Engineer: The target is a Rieske 2Fe-2S domain-containing protein from an Ignavibacteria bacterium.

Target sequence: MTDTEGFTKLCRLSELKENEGKKFIIDEAEIALIKTEGEVFALDNICPHQHAAIIYDGFVEEGCIVCPAHGWMFDLRTGCMKTGSRGLKSYNVKVIDNYVYVKAEGRSFKF

Starting minibinder: QSREDRIALEILREQARRGADESFFYPVYRELKRRIGSEEAVRRVWRLYQRYAGLPPAEIIAALIRALENQ

Backbone model:
């Protein structure tokens, strides 16, 4: 499940639908996984506008995830807001043998 | 009047009966996704919502209903 590098196995790649998100909890982090164009991205699920846990439920547009509450757009690769300096935390993702792994900061061997 | 528009109207009219606060649209959005399934149709309603987002919630719902009824 969690490997020696701090990656947690979350789901099979085939469980992720194209252009849709799915949410997961790893320790204290709530994470949105989003697959588009065959690539998987991991971002904070909590939208900073109203602190709602809804990023996984957004839609993909122009390389961004769009929060459905007020339309804030966050770059899928970096988490940066398209029109601002605030953003979502981005997490490292790897896909091995049809499984998706994510490294959450709270799981990166802190004591 | 498309099937998606009829479903959206049903959801919005129910929301209007329940009343609305500033956060009303997210539950509507989730119900739209569940019942319509078409990302394009849901996004169209979402963009209509954005057009009116500066109004009081009850006026937004009324504007959405009018916009969809005129399709």
């Amino acid at each position: 499940m969690t490997d020696t590098e701090g990656f947690t196995k979350l789901c099979r790649l085939s469980e992720l639908k194209e252009n849709e998100g799915k949410k997961f909890i790893i320790d204290e982090a709530e994470i949105a996984l989003i697959k588009t164009e065959g690539e998987v991205f991991a971002l904070d699920n909590i939208c900073p506008h109203q602190h709602a846990a809804i990023i996984y439920d957004g839609f993909v547009e122009e390389g961004c995830i769009v929060c459905p509450a007020h339309g804030w757009m966050f770059d899928l690769r970096t988490g940066c807001m398209k029109t601002g300096s605030r953003g979502l935390k981005s997490y490292n993702v790897k896909v091995i043998d049809n499984y998706v792994y994510v490294k959450a900061e709270g799981r990166s061997f802190k004591f | 009047q498309s099937r998606e528009d009829r479903i959206a109207l049903e959801i919005l009219r129910e929301q209007a009966r329940r009343g609305a606060d500033e956060s009303f649209f997210y539950p509507v959005y989730r119900e739209l996704k569940r019942r319509i399934g078409s990302e394009e149709a849901v996004r169209r309603v979402w963009r209509l919502y954005q057009r009116y987002a500066g109004l009081p919630p009850a006026e937004i719902i009324a504007a959405l209903i009018r916009a969809l009824e005129n399709q």

Analyst: Every structure and binding effect here is a computed prediction, not a measurement.

Engineer: The first round pairs R30K with R43K. Binder R30 forms a salt bridge with target D57, while R43 meets target F59, the V60 backbone and E61. Does the pair improve complementarity?

Analyst: No, predicted binding is about unchanged, so the starting design remains the reference. K30 only grazes D57 and K43 keeps just F59, yet the lost polar contacts carry no evident net cost.

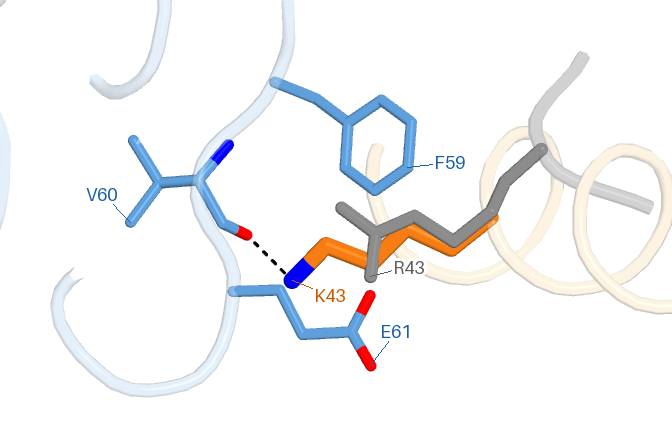
R43K beside target F59, V60 and E61, with the old side chain gray, the new one orange and target residues blue. These views use one predicted model apiece and draw its polar contacts as dashes; some don't hold up in repeat predictions, and the text doesn't count them.

Engineer: Binder Y26 lies against target I54, D57 and P68, and both it and K33 hydrogen-bond to D57, with K33 adding a salt bridge. Where does Y26R with K33S stand?

Analyst: Behind the reference in predicted binding. The variant cannot be placed reliably, so its contacts are unknown. Losing the ring, the lysine's charge or both could be responsible.

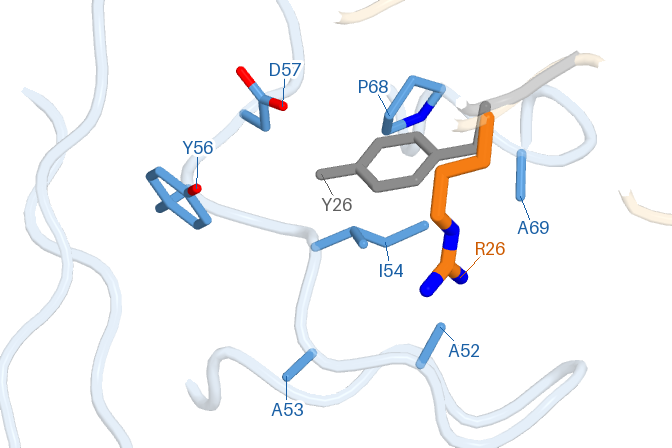
Y26R laid onto the earlier design's pose, near target I54, D57 and P68.

Engineer: Binder Q50 just brushes target H70 and G71, and I60, in helix 4, has no lasting contact. Which way do Q50F and I60R push binding?

Analyst: Upward, in the model, and both are carried forward. F50 nestles against target F59, P68, H70 and G71, while R60 stays off the interface. Binder F25 gains contacts as Y26 and W46 lose some. The ring plausibly fills a nonpolar patch, though this round cannot separate the substitutions.

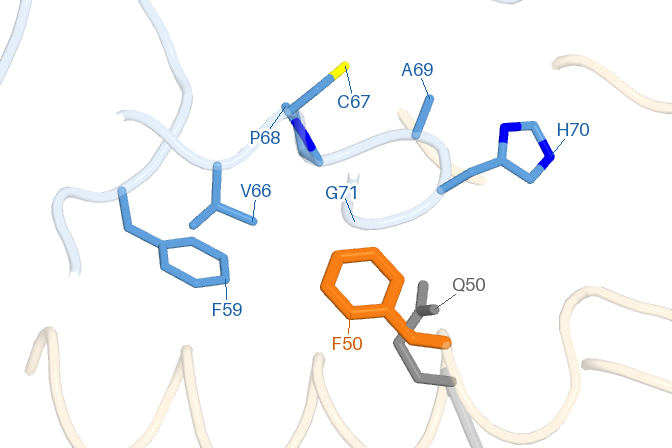
Q50F among target F59, P68, H70 and G71.

Engineer: Binder R43 now rests on target F59 and pairs with E61, while L68 makes no regular contact. How would you classify R43K with L68I?

Analyst: As predicted to enhance affinity, and this becomes the reference. K43 keeps F59 and trades the salt bridge for a hydrogen bond to the target's V60 backbone. I68 stays clear of the target, so the contacts don't readily explain the gain.

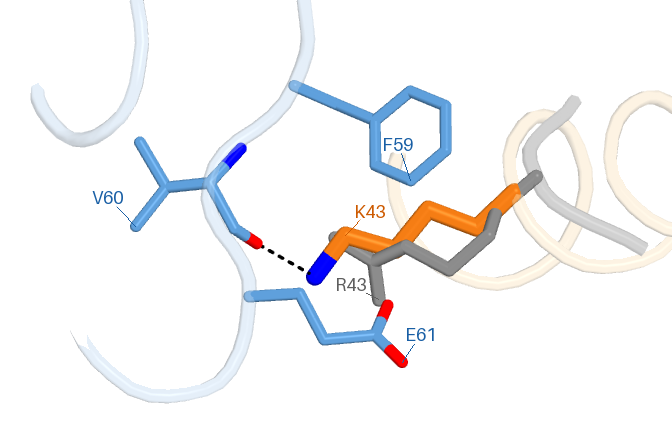
R43K next to target F59, V60 and E61.

Engineer: Binder Q15 is off the interface, and E39 touches and hydrogen-bonds to target N19. What is the expected effect of Q15E with E39L?

Analyst: It is expected to diminish binding greatly. E15 still touches nothing, and L39 shifts to target F59. Despite new packing elsewhere, binder F25 leaves target I54 and A69, and R30 loses a hydrogen bond to target Y56. Abandoning N19 may contribute, as may the added charge at 15.

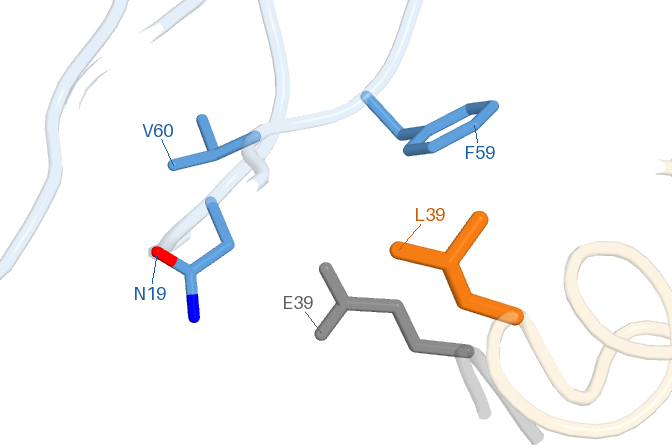
E39L near target N19, F59 and V60.

Engineer: Binder K43 lies on target F59 and bonds to the V60 backbone. Is K43N likely to strengthen binding?

Analyst: No, it is predicted to weaken it. N43 retains F59 but drops the hydrogen bond. Asparagine is probably too short, and it offers no positive charge near target E61.

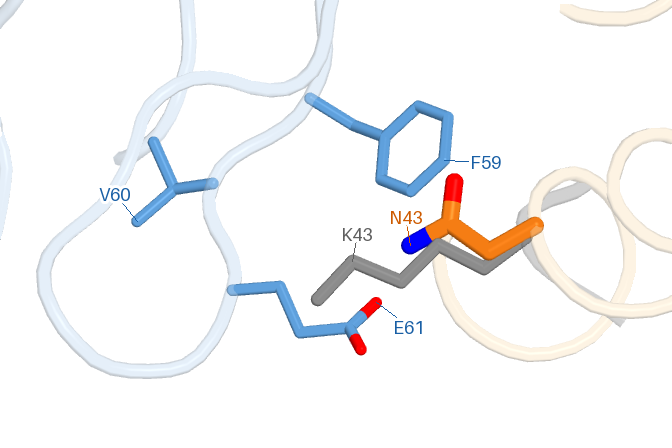
K43N alongside target F59, V60 and E61.

Engineer: Binder A53, in a loop, hardly reaches target H70. Does A53L improve the fit?

Analyst: Yes, modelled binding improves, and the substitution stays. L53 settles against H70, probably covering ring surface that alanine leaves exposed. Binder Y26 regains target P68, though F25 slips off I54 and A69.

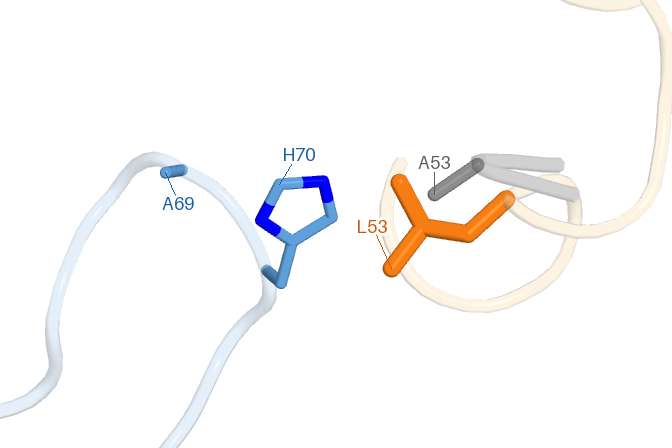
A53L by target A69 and H70.

Engineer: Binder E39 bonds to target N19, and R47 pairs with target E61. Where does E39Y with R47K fall?

Analyst: Ahead in the predictions, making it the new reference. Y39 spans target N19 and F59 and hydrogen-bonds to the V60 backbone. K47 keeps the salt bridge and adds F59, while binder F25 gains target P68 and A69 and Y26 loses P68. Both new residues combine a greasy body with a polar tip, which seems to suit this strand.

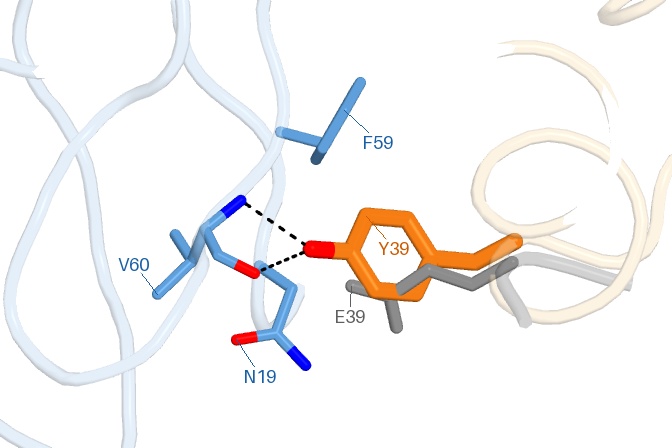
E39Y with target N19, F59 and V60.

Engineer: Binder K43 and K47 both now touch target F59 and pair with E61, and K43 also holds the V60 backbone. In which direction do K43R and K47E move binding?

Analyst: Sharply downward, by prediction, with no trustworthy bound arrangement. Repulsion between E47 and target E61 is the natural suspect, since earlier designs accommodate R43, but it isn't tested alone.

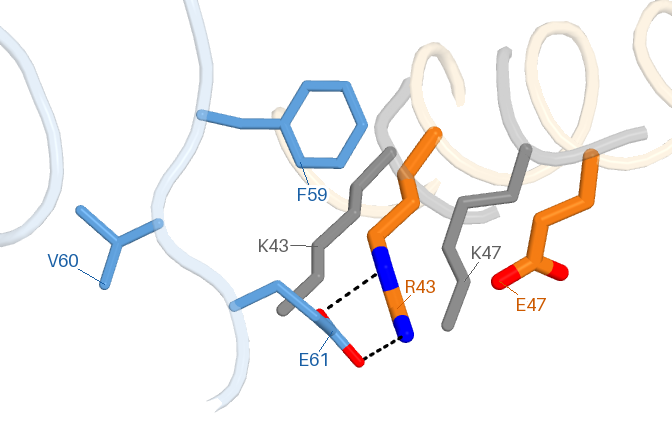
K43R and K47E near target F59, V60 and E61.

Engineer: Binder R30 pairs with target D57, and L53 covers target H70. Is R30N with L53S enhancing, reducing or neutral?

Analyst: Strongly affinity-reducing in the model. N30 scarcely meets D57, S53 loses H70, and binder Y29 and K33 each give up a D57 contact. Y39 picks up target E20, but the shorter side chains probably loosen two separate holds.

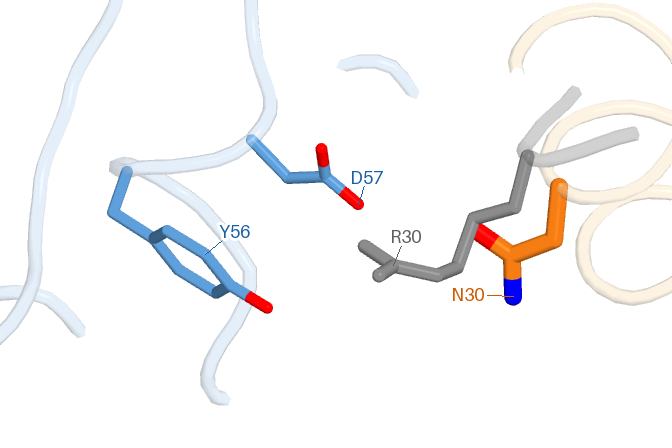
R30N beside target Y56 and D57.

Engineer: Binder Y26 touches target I54 and hydrogen-bonds to D57, which is also R30's partner. What should I expect from Y26E with R30K?

Analyst: Much weaker predicted binding. E26 puts a negative charge close to D57, and K30 only skims target Y56 and D57. That likely introduces repulsion just as the compensating salt bridge disappears.

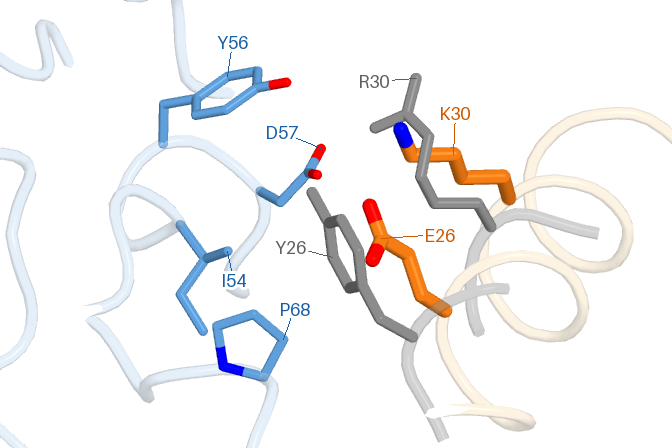
Y26E and R30K around target I54, Y56, D57 and P68.

Engineer: Binder W46 sits on target F59 and P68 and bonds to the P68 backbone, while K47 meets target F59 and E61. Are W46L and K47R likely to help?

Analyst: No, they are predicted to weaken binding considerably. L46 keeps only F59, R47 keeps only E61, and binder F25 leaves target P68 and A69. Leucine lacks tryptophan's breadth and ring NH, which may matter, although both positions lose contacts.

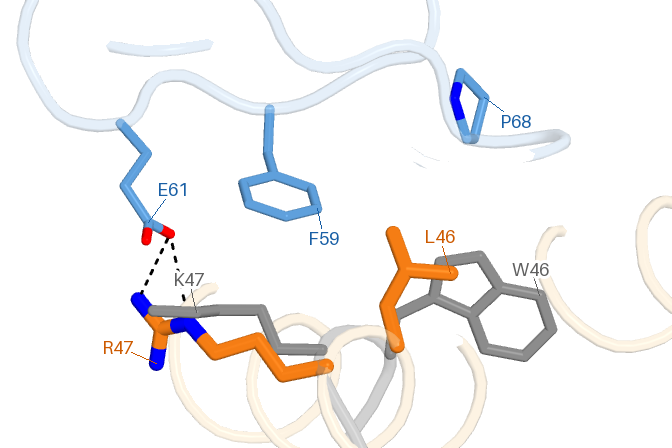
W46L and K47R near target F59, E61 and P68.

Engineer: Take Y26E alone, replacing the binder tyrosine that contacts target I54 and D57. Does complementarity improve?

Analyst: No, computed binding worsens, though less than with K30 alongside. E26 merely brushes I54, the D57 hydrogen bond is gone, and binder F25 loses target P68. The milder drop suggests R30 helps, at least when position 26 is acidic.

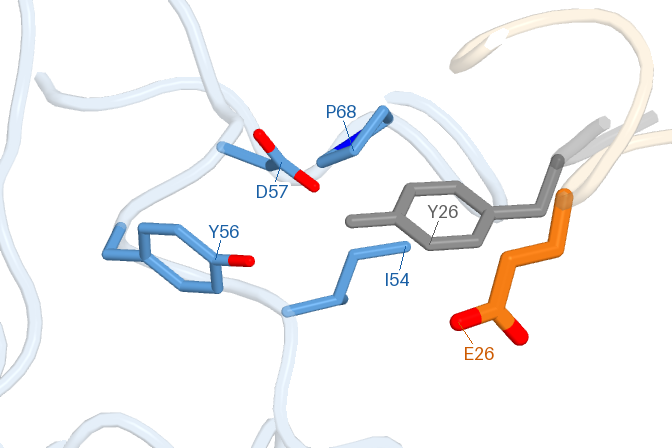
Y26E near target I54, Y56, D57 and P68.

Engineer: Binder F50 contacts target F59, V66, P68, H70 and G71. How does F50L compare with the reference?

Analyst: It falls far behind in the predictions. L50 reaches only G71, and binder F25 again loses P68. Leucine is hydrophobic too, so the patch apparently needs the ring's size and flat shape.

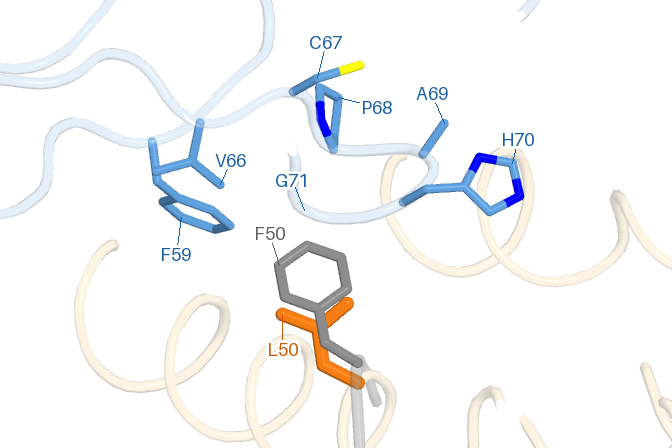
F50L amid target F59, V66, P68, H70 and G71.

Engineer: Binder L53 rests on target H70. Which way does L53F take binding?

Analyst: Downward, as modelled. F53 keeps H70 and adds target A69, but binder W46 comes off target F59. The bulkier ring may nudge the neighbouring helix out of its best fit.

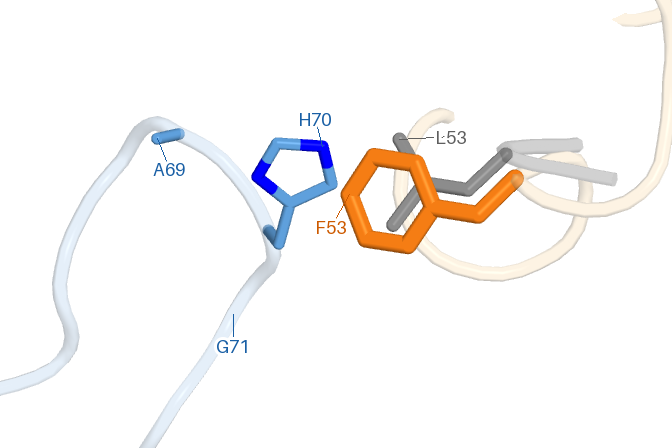
L53F against target A69, H70 and G71.

Engineer: Binder Y29 touches target D57 and P68 and bonds to the D57 backbone, while Y39 meets target N19, F59 and V60. How do you class Y29P with Y39Q?

Analyst: As heavily reducing predicted affinity. P29 retains only P68, and binder Y26 also loses D57. Q39 hydrogen-bonds to target E18, N19 and E20 but leaves F59 and V60. Proline may distort helix 2, and the new bonds may not replace the ring's packing.

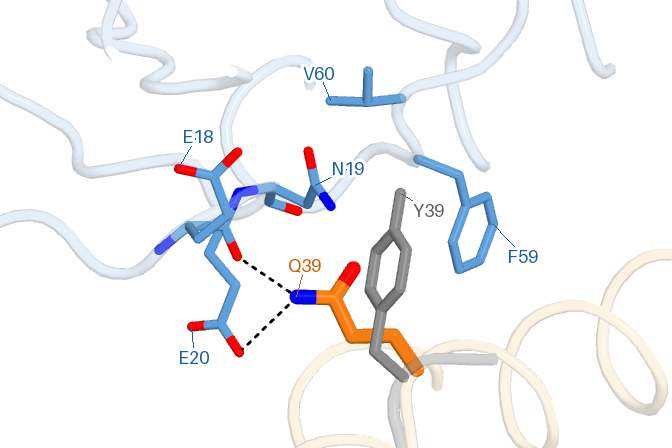
Y39Q near target E18, N19, E20, F59 and V60.

Engineer: Binder F25 covers target I54, P68 and A69, and W46 holds target F59 and P68. What is expected of F25L with W46F?

Analyst: A large loss of predicted binding. L25 only grazes P68 and A69, F46 keeps just F59, and binder L53 leaves target H70. Both smaller residues probably uncover the P68 loop, and phenylalanine cannot hydrogen-bond to its backbone.

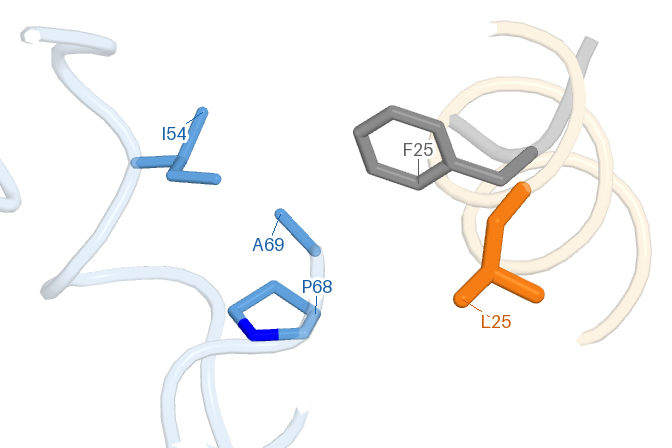
F25L beside target I54, P68 and A69.

Engineer: Which design comes out best overall?

Analyst: The reference from round eight, carrying E39Y, R43K, R47K, Q50F, A53L, I60R and L68I. It is predicted to bind far better than the start, with a confidently modelled interface.

Final sequence: QSREDRIALEILREQARRGADESFFYPVYRELKRRIGSYEAVKRVWKLYFRYLGLPPAERIAALIRAIENQ

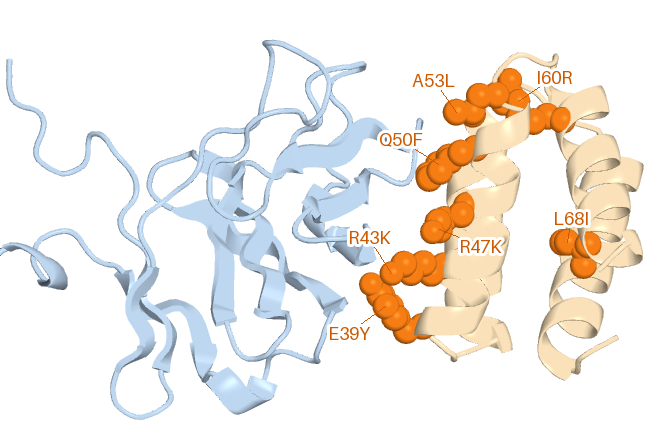
The final complex, with the target pale blue, the binder pale orange and side chains that differ from the start as orange spheres.

Engineer: What does this target want from a binder?

Analyst: The predictions favor large aromatics over the target's F59 and its loop from P68 to G71: binder F50 most clearly, with F25 and W46 supported only by paired substitutions. Mid-sized L53 suits target H70 better than alanine or phenylalanine.

Around target D57, they favor hydrogen-bonding tyrosines at binder positions 26 and 29, backed by positive R30 and K33. Along target F59, V60 and E61, they favor binder Y39, K43 and K47, each combining nonpolar packing with a polar tip.

They disfavor acidic residues facing target D57 or E61, shrinking the interface aromatics, a short side chain at binder position 43 and, probably, proline within helix 2.